The binder covers a patch built from helices and the loops beside them. The helices offer several acidic side chains along with a methionine and an alanine, and the loops add arginines, an isoleucine and polar groups. A good partner therefore has to satisfy charge and polarity while still finding some greasy surface to rest on.

The target is 3-oxoadipate enol-lactonase 2, a bacterial enzyme, and the binder is a nanobody. No laboratory measurements stand behind this text: the structures and the binding outcomes are all computed.

Target sequence: MFYNAKEQLLEIQGMQMNYITFGKGTKPLILIQGLSTRSIKGAAFSLAYMYRIFAKDYKIYMFDRREDISDNITVRDLAADIAMAMDTLMITNADVFGVSQGGMIAQYLAIDRPDLVNQLVLAVTLSKNNETVERTVNDWIQITEQNNMKKLITDMAEKMYSDIYVKRYKPFMSLLTVFQKPKNVPKFIVLAKACLSCKAYDELDRIQCPVFVIGGMQDKVVSGSASLEISKKLGCEIFMYDNLGHATYEEAKDFNQRVYNFLQHK

Starting binder sequence: QVQLVESGGGLVQPGRSLRLSCAASGYTISTYLMAWYRQAPGKQRELVASIYPTGNAFYADSVKGRFTISRDNGKNTVYLQMNSLKPEDTAVYYCNVASDKYWGQGTQVTVSS

Modelled complex:
């Protein structure tokens, strides 16, 4: 198996949660993805490749959202699910790397369960609702409710990626829609609404571990200013890509190296 | 030392109500997902309801609309209000922190004419 990549199912108290493990190291690293149109099931090889820089030093855990979710679920609730998974697997004092909605979840994990979090990376995320995320996410919800999947995937690409990236891959957008459209529409809508539930800003001072904030100044999903707000509130290390947006974690070739460098300083 | 103590069980007629309580000590439950389970004789333990720190709740299909889980973090306590009880609800009811490590002793609920 590529980097010992395994897909597994965690069953806790009747709840089911898919997760992926990979890596040859002994230190735990929790990767929490952003809002996704798809489950992580079937993606172990591609995800292990994307995050391979961590595989020598870490055992990496990527948890999906739980299978059966509450209609009113918040990112704080989703953090409680991650904490339950970590408790069940006997994982404590882990490095945690959260992207977008996963960064909102990671903030609450560090706030509510400081015993589980050794170091925290917050990528392309926010600590409180703002006009940008509210408009963008509500637009995606409305487009999804209209069952216009090509418009949904096109708008997500235009909001997340740089103009150069979108232009380069524009001829493939119809094909990308087939593979990227939500499989479970009601669940996608519930999880999208959870992006608007983050109220961690006033509790950020409860985070006691080292934090690294990383993002894009051109972010059209959560705004680049959201990363600056987090860094200012925490007084923590930040890096911002001047010419990239929400998908900087995919577009910037040095993104994972910068995250790795931060995690290894401690 | 962590302890979960269930109370409020008893013998009741079909259609009546009971309120179960679970008091936690040695453990602050305010940031944890909490759950009620039940086990009937000869059957496996099953999830009845769970509740997030925020108050959002899940229910098994068999109890939706009849049972309500709630929490009082100030009293470090979780409740299960059981309305419209049926003989099929007869079981020992257990409180649990969202893991399989800390369980209470259980409280018997018997629904019988």
């Amino acid at each position: 198996m590529f980097y010992n990549a395994k897909e597994q199912l965690l069953e806790i108290q009747g709840m089911q949660m898919n997760y992926i493990t990979f890596g040859k190291g002994t230190k735990p690293l929790i990767l929490i993805q952003g809002l996704s149109t798809r489950s992580i099931k079937g993606a172990a090889f591609s995800l292990a490749y994307m995050y391979r820089i961590f595989a020598k030093d870490y055992k990496i855990y990527m948890f999906d959202r739980r299978e059966d979710i509450s209609d009113n679920i918040t990112v704080r609730d989703l953090a409680a699910d991650i904490a339950m998974a970590m408790d069940t697997l006997m994982i404590t004092n882990a490095d945690v790397f959260g992207v977008s909605q996963g960064g909102m979840i990671a903030q609450y994990l560090a706030i509510d369960r400081p015993d589980l979090v050794n170091q925290l990376v917050l990528a392309v995320t926010l600590s409180k609702n703002n006009e940008t995320v509210e408009r963008t996410v509500n637009d995606w919800i409305q487009i999804t409710e209209q069952n216009n999947m090509k418009k949904l995937i096109t708008d997500m690409a235009e909001k997340m990626y740089s103009d150069i990236y979108v232009k380069r891959y524009k001829p493939f957008m119809s094909l990308l829609t087939v593979f990227q459209k939500p499989k479970n529409v009601p669940k996608f809508i519930v999880l999208a609404k959870a992006c608007l539930s983050c109220k961690a800003y006033d509790e950020l001072d409860r985070i006691q571990c080292p934090v690294f904030v990383i993002g894009g100044m051109q972010d059209k999903v959560v705004s680049g200013s959201a990363s600056l707000e987090i860094s200012k509130k925490l007084g923590c290390e930040i890096f911002m890509y001047d010419n990239l947006g929400h998908a900087t974690y995919e577009e910037a070739k040095d993104f994972n190296q910068r995250v790795y460098n931060f995690l290894q300083h401690k | 030392q962590v302890q979960l103590v269930e109370s409020g069980g008893g013998l009741v007629q079909p259609g009546r109500s009971l309120r179960l309580s679970c008091a936690a000590s040695g453990y602050t439950i305010s940031t944890y997902l909490m759950a009620w389970y039940r086990q009937a004789p000869g059957k496996q333990r099953e999830l009845v309801a769970s509740i997030y720190p925020t108050g959002n709740a899940f229910y098994a299909d068999s109890v939706k609309g009849r049972f309500t889980i709630s929490r009082d973090n100030g009293k470090n306590t979780v409740y299960l209000q059981m309305n419209s009880l049926k003989p099929e609800d007869t079981a020992v009811y257990y409180c649990n922190v969202a893991s399989d490590k800390y369980w209470g002793q259980g409280t018997q609920v018997t629904v019988s004419s």

Residues are counted straight along each chain. At the start, the binder's CDR2 does much of the work. Y52 hydrogen-bonds to target R66 and D81, T54 and N56 both hydrogen-bond to target D77, and F58 lies against target R66, I69 and S70. From CDR1, Y32 reaches target R113 and T31 rests on target D112. In CDR3, N96 hydrogen-bonds to target Q13, and A98 sits against target M84.

Each variant below is compared with the parent, meaning the best design so far. A variant predicted to bind better becomes the next parent; otherwise the parent stays.

## N56->I, in CDR2

Good or bad for binding: N56->I? Bad, and by a large margin in the prediction, so the parent stays. The parent's N56 hydrogen-bonds to the backbone of target N72 and to the side chain of D77, and also rests against N72. With isoleucine, the model finds no placement it can trust, so there are no new contacts to read. A likely reason is that isoleucine's side chain cannot form hydrogen bonds, leaving both polar partners unanswered.

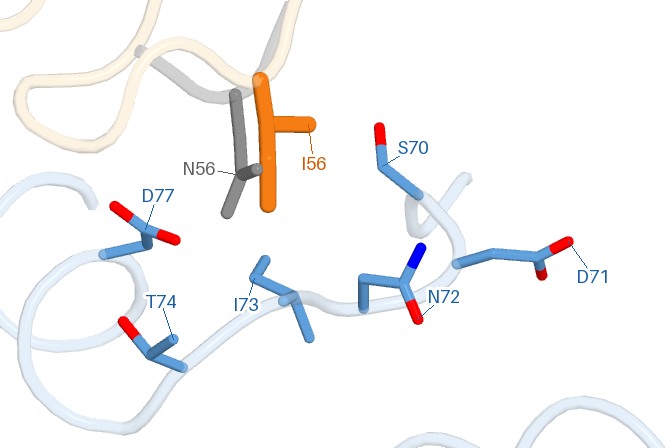
Close-up of N56->I, with the old side chain gray, the new one orange, and target residues including N72 and D77 blue. Dashes in these pictures mark polar contacts in a single prediction; the description keeps to bonds found in a majority of the models.

## F58->E, in CDR2

Which direction does binding move with F58->E? Sharply downward, according to the prediction, and the parent is kept. F58 lays an aromatic ring against target R66, I69 and S70. The glutamate variant has no reliable modelled pose, so its own contacts are unknown. Perhaps swapping a greasy ring for a charged group gives up the contact with I69, and any attraction to R66 does not make up for it.

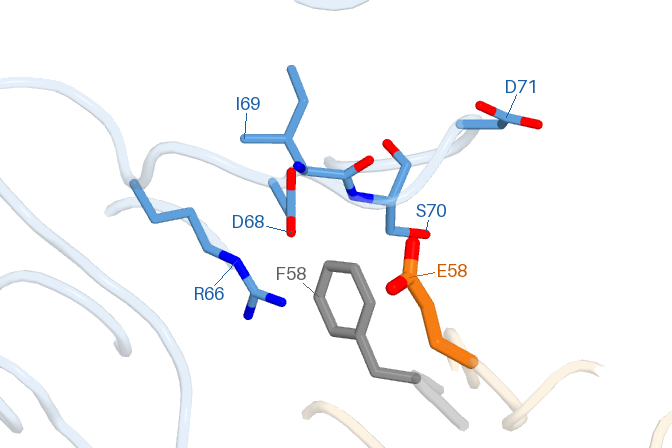
Close-up of F58->E, with target residues R66, D68, I69 and S70 among those drawn.

## T31->D, in CDR1

Identify the impact of T31->D on the binding strength of this binder. Predicted binding strength decreases, and the parent is unchanged. T31 rests on target D112, a contact that suits a small, uncharged side chain. Aspartate puts a second negative charge close to D112, and repulsion between the two probably contributes to the loss. Elsewhere, binder P53 also loses its contact with target A80.

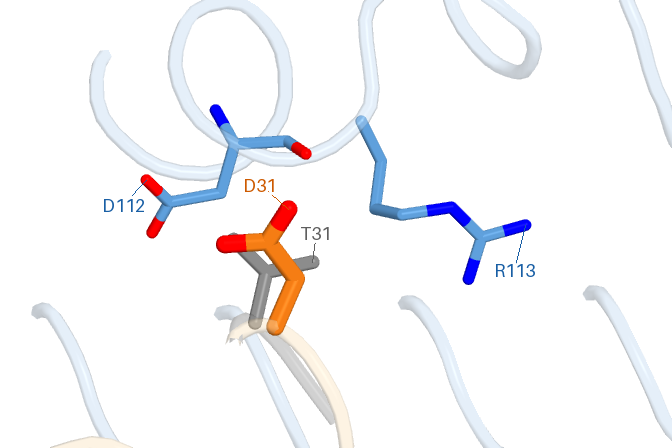
Close-up of T31->D, with target residues D112 and R113.

## A98->G, in CDR3

True or false: compared with the parent, A98->G changes binding to the target very little. False; binding is predicted to improve, and this variant becomes the new parent. A98 rests its methyl group on target M84. Glycine has no side chain to offer and makes only slight contact with target I12 and M84. On contacts alone this looks like a loss, so they do not explain the gain.

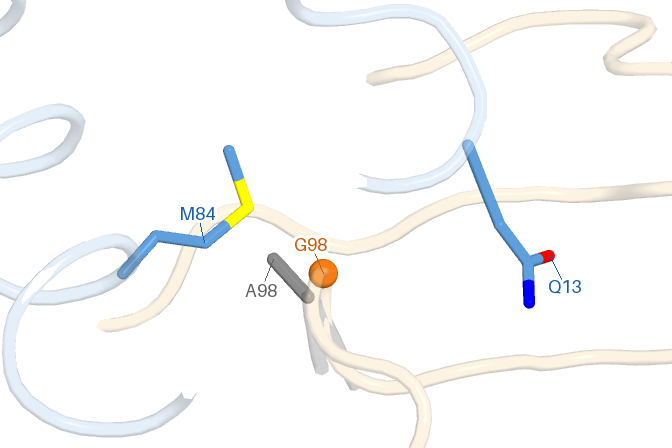
Close-up of A98->G, with target residues Q13 and M84.

## T54->I, in CDR2

Is T54->I expected to increase the affinity of the binder for the target? No; a large decrease is expected, and the parent, now carrying G98, stays in place. T54 hydrogen-bonds to target D77 and lies against both D77 and its neighbor R76. Once isoleucine replaces it, the modelling no longer settles on a dependable pose. Isoleucine is similarly branched but lacks the hydroxyl, so the lost hydrogen bond to D77 is a plausible cause.

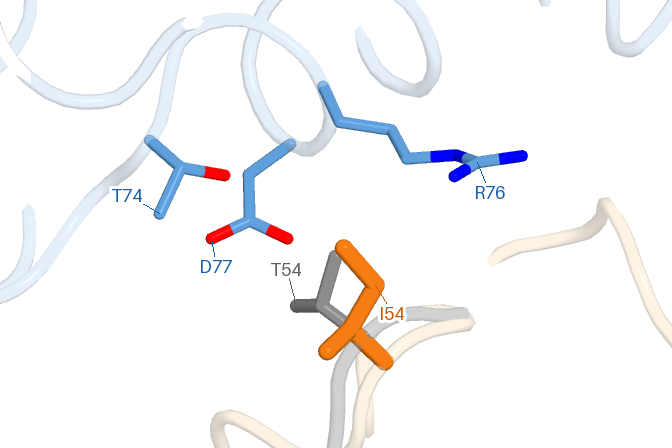
Close-up of T54->I, with target residues T74, R76 and D77.

## A57->M, in CDR2

Good or bad for binding: A57->M? Bad, the prediction says, and the parent does not change. Neither the original alanine nor the longer methionine keeps a steady contact with the target. Methionine brings more greasy surface, but here it finds nothing to rest on. The contacts give no reason for the drop.

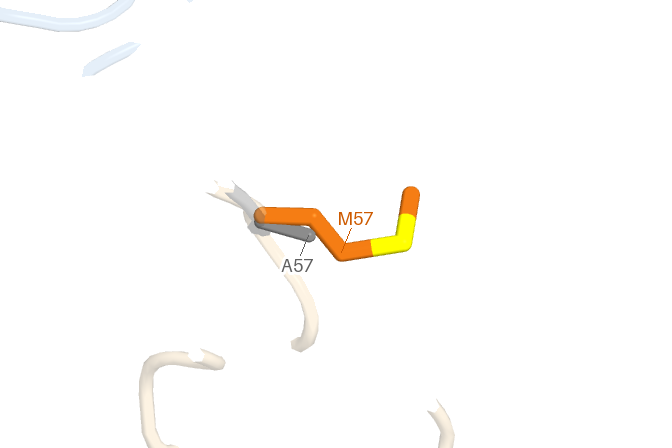
Close-up of A57->M, where no target residue is close enough to be drawn.

## L33->K, in CDR1

Which direction does binding move with L33->K? Far downward in the prediction, leaving the parent as it was. L33 sits centrally but makes only light contact with target R66, D81 and M84. The lysine variant yields no trustworthy pose. A positive charge near R66 may be unwelcome, although D81 might have been expected to attract it, so the cause remains uncertain.

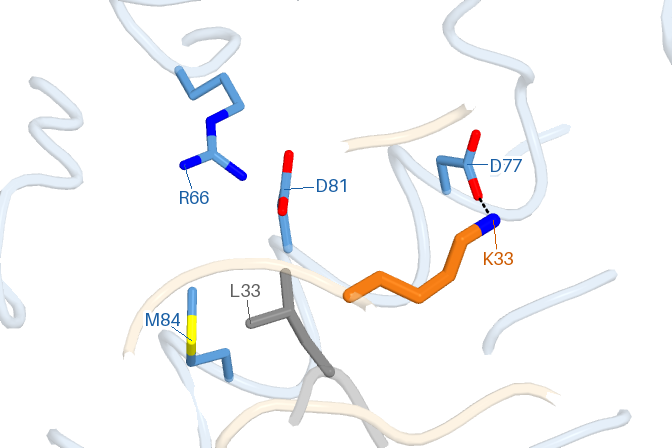
Close-up of L33->K, with target residues R66, D77, D81 and M84.

## S99->W, in CDR3

Identify the impact of S99->W on the binding strength of this binder. Binding strength is predicted to decrease, and the parent carries on. S99 is small and only grazes target I12, M84 and T88. Tryptophan gains a firmer contact with target D87, but in the same model binder Y32 loses its hydrogen bond to target R113. The large ring may be forcing a shift that costs more than its new contact returns.

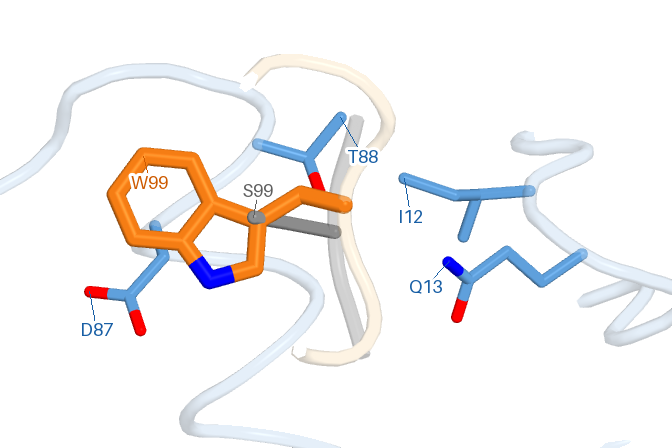
Close-up of S99->W, with target residues I12, Q13, D87 and T88.

## F58->Y, in CDR2

True or false: compared with the parent, F58->Y changes binding to the target very little. True, as far as the prediction can tell, and the parent is retained. In the parent's model, F58 now rests on target D68. Tyrosine instead lies against R66, I69 and S70, and its side chain hydrogen-bonds to the backbone of D68 and S70. Keeping the aromatic ring probably preserves what matters here, while the extra hydrogen bonds bring no predicted gain.

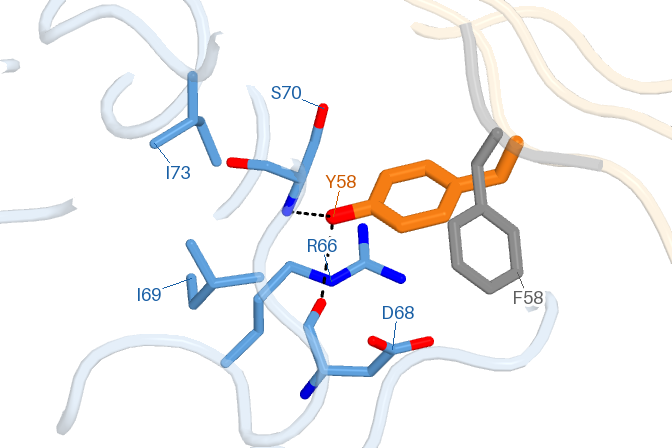
Close-up of F58->Y, with target residues R66, D68, I69 and S70 among those drawn.

## P53->Y, in CDR2

Is P53->Y expected to increase the affinity of the binder for the target? No; no real change is expected, and the parent remains. P53 rests on target A80. Tyrosine leaves that contact behind and only brushes target R76, while binder L33 now settles against target M84. One small greasy contact is lost and another appears, which may be why the two roughly balance.

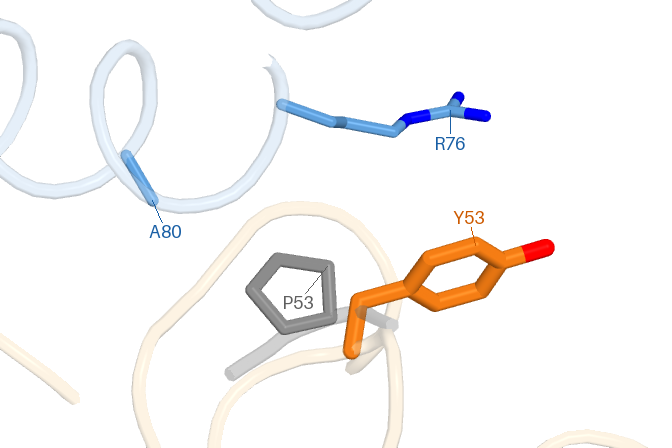
Close-up of P53->Y, with target residues R76 and A80.

## D100->H, in CDR3

Good or bad for binding: D100->H? Bad, by prediction, so the parent holds. D100 lies against target I12 and Q13 and hydrogen-bonds to Q13. Histidine keeps the contact with I12 but loses both interactions with Q13. Binder L33 gains a contact with target M84, yet this does not rescue the variant. The missing hydrogen bond to Q13 is a reasonable suspect.

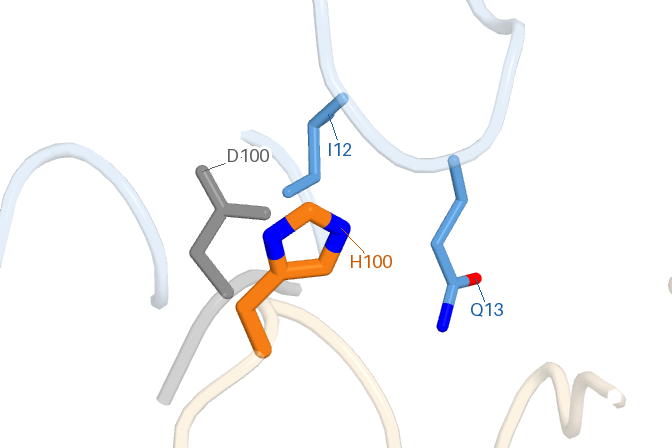
Close-up of D100->H, with target residues I12 and Q13.

## Y52->T, in CDR2

Which direction does binding move with Y52->T? Nowhere much; it is predicted to stay about flat, and the parent is not replaced. Y52 hydrogen-bonds to target R66 and D81 and spreads over D77, A80 and D81. The much smaller threonine gives up most of that, but hydrogen-bonds to D77 and rests on it. Around it, binder L33 gains contacts with target A80 and M84, and binder P53 gains one with D77. These replacements plausibly offset the lost tyrosine.

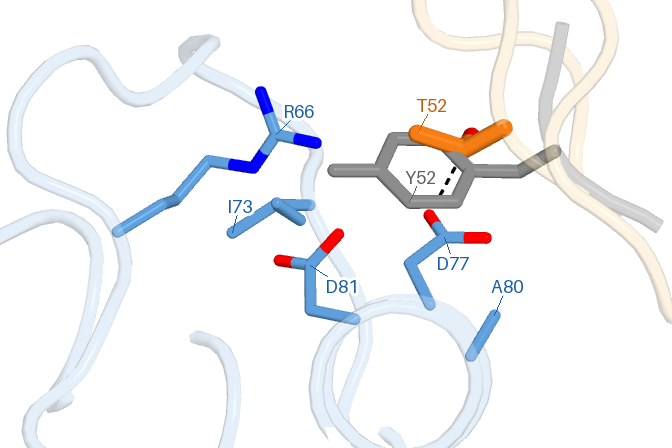
Close-up of Y52->T, with target residues R66, D77, A80 and D81 among those drawn.

## Y32->W, in CDR1

Identify the impact of Y32->W on the binding strength of this binder. The computed binding strength decreases, and the parent is kept. Y32 both hydrogen-bonds to target R113 and lies against it. Tryptophan still lies against R113 and adds a contact with target D87, but the hydrogen bond is gone. Binder L33 also picks up target M84. Since aromatic contact with R113 survives, the lost hydrogen bond may be what hurts.

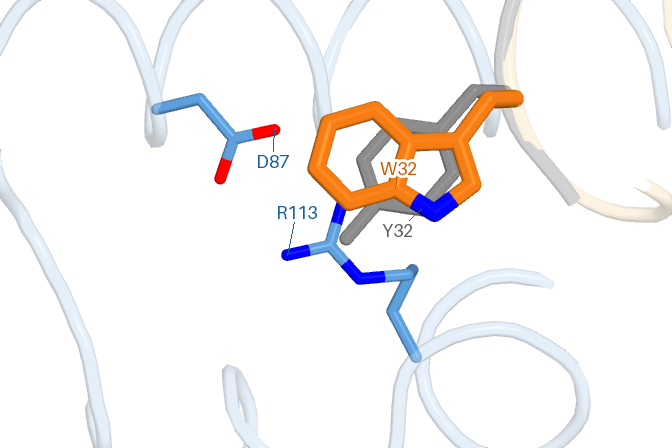
Close-up of Y32->W, with target residues D87 and R113.

## Y52->K, in CDR2

True or false: compared with the parent, Y52->K changes binding to the target very little. False; binding is predicted to deteriorate badly, and the parent stands. The tyrosine's hydrogen bonds to target R66 and D81, and its contacts with D77, A80 and D81, have no dependable replacement, because the lysine variant has no reliable pose. Acidic D77 and D81 might seem inviting to a positive charge, so the known contacts do not explain so large a drop.

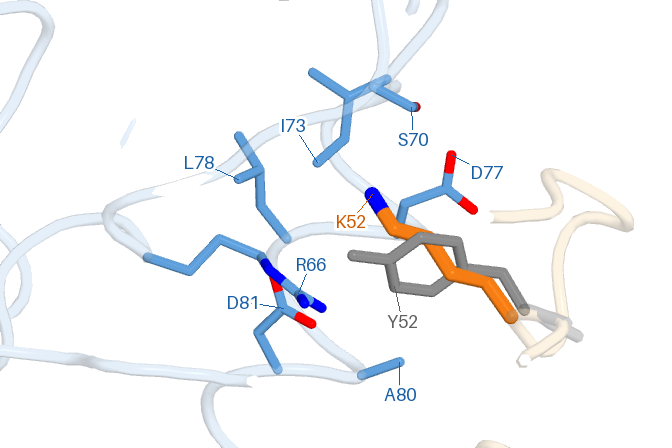
Close-up of Y52->K laid onto the parent's pose, with target residues R66, D77, A80 and D81 among those drawn.

## N56->H, in CDR2

Is N56->H expected to increase the affinity of the binder for the target? No; a decrease is expected, and the parent is unchanged. N56 hydrogen-bonds to the backbone of target N72 and to D77. Histidine touches both residues but makes neither hydrogen bond in the model, and binder Y32 loses its own hydrogen bond to target R113. Touching the same neighbors is probably not enough when the polar links are missing.

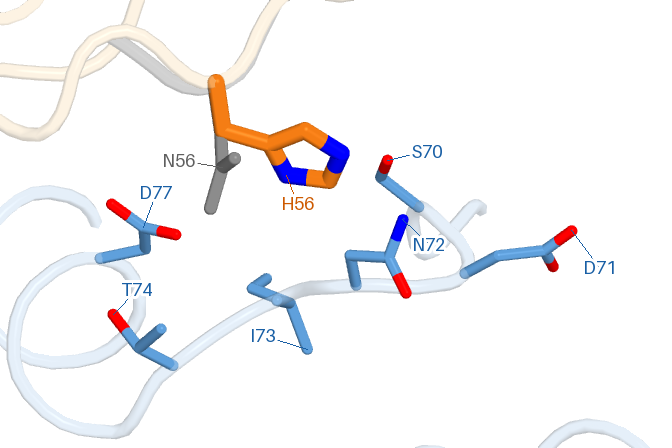
Close-up of N56->H, with target residues N72, I73 and D77 among those drawn.

## L33->Y, in CDR1

Good or bad for binding: L33->Y? Bad, the prediction suggests, and the parent stays. L33 only skims target R66, D81 and M84, whereas tyrosine rests more firmly on M84. A fuller contact therefore comes with weaker predicted binding. Tyrosine's size may be a poor fit for this central position, though the contacts do not show that directly.

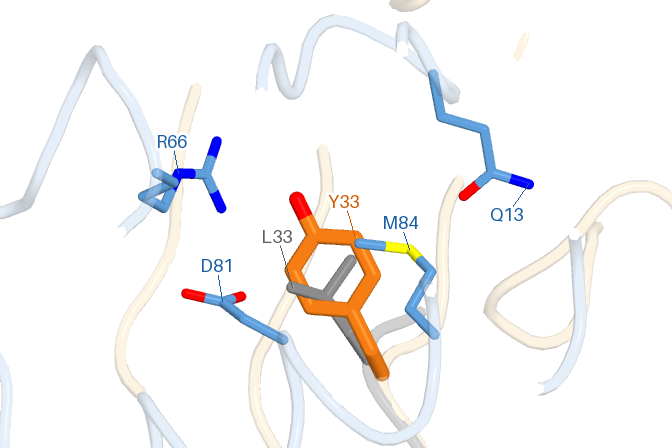
Close-up of L33->Y, with target residues Q13, R66, D81 and M84.

## L33->N, in CDR1

Which direction does binding move with L33->N? Upward, in the prediction, and this variant becomes the new parent. Where leucine made only light contact, asparagine hydrogen-bonds to target D81 and rests against M84. A compact, polar, uncharged side chain probably suits a spot beside an acidic residue better than leucine does.

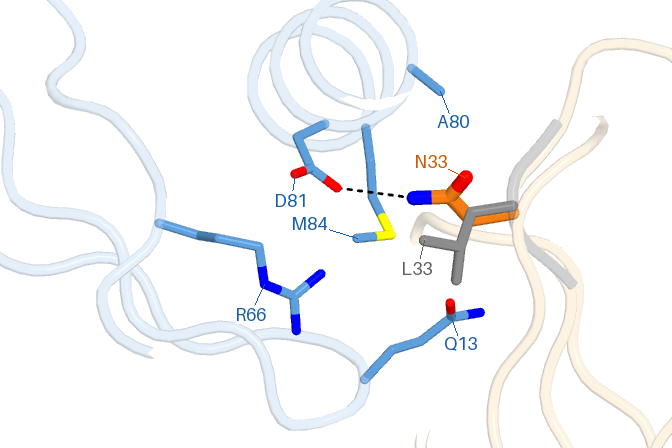
Close-up of L33->N, with target residues Q13, R66, A80, D81 and M84.

## The best design

The overall best design carries A98->G and L33->N together, and it is predicted to bind far better than the starting binder. Whether it binds in reality is unknown.

Final binder sequence: QVQLVESGGGLVQPGRSLRLSCAASGYTISTYNMAWYRQAPGKQRELVASIYPTGNAFYADSVKGRFTISRDNGKNTVYLQMNSLKPEDTAVYYCNVGSDKYWGQGTQVTVSS

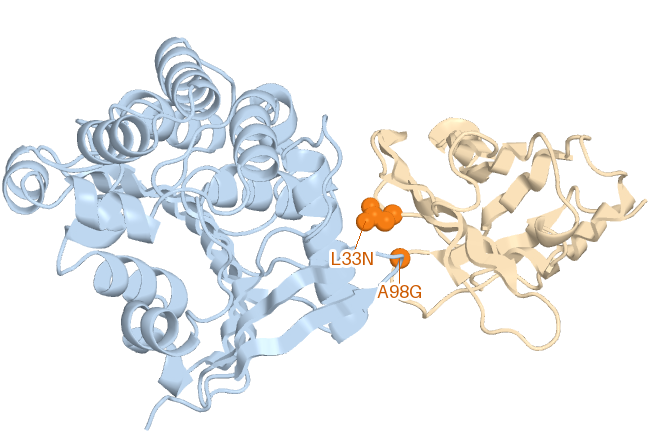
The whole final complex, with the target pale blue, the binder pale orange, and the side chains that differ from the start shown as orange spheres.

## What does this target want from a binder?

The predictions favor a CDR2 that meets target D77 with hydrogen-bonding side chains. N56 is the clearest case, since both isoleucine and histidine lose ground there. T54 points the same way, though only isoleucine is tried. Position 58 favors an aromatic ring: phenylalanine and tyrosine come out about equal, while glutamate does badly.

Position 52 is more forgiving than its many contacts suggest. Threonine roughly matches tyrosine, but lysine is strongly disfavored. Position 53 also accepts either proline or tyrosine.

In CDR1, position 33 favors small, polar asparagine beside target D81 and M84 over leucine, tyrosine or lysine. Tyrosine at 32 is worth keeping for its hydrogen bond to target R113, and position 31 should not bring a negative charge close to target D112.

In CDR3, glycine is favored at 98 for reasons the contacts leave open. Aspartate at 100 is preferred over histidine, probably for its link to target Q13, and small serine at 99 is preferred over tryptophan.

What should a designer avoid? Lysine at 33 or 52, greasy replacements at 54 or 56, and added bulk at 57 or 99 all look unfavorable. More contact is not automatically better: tryptophan at 99 and tyrosine at 33 both touch the target more firmly, yet both are predicted to weaken binding.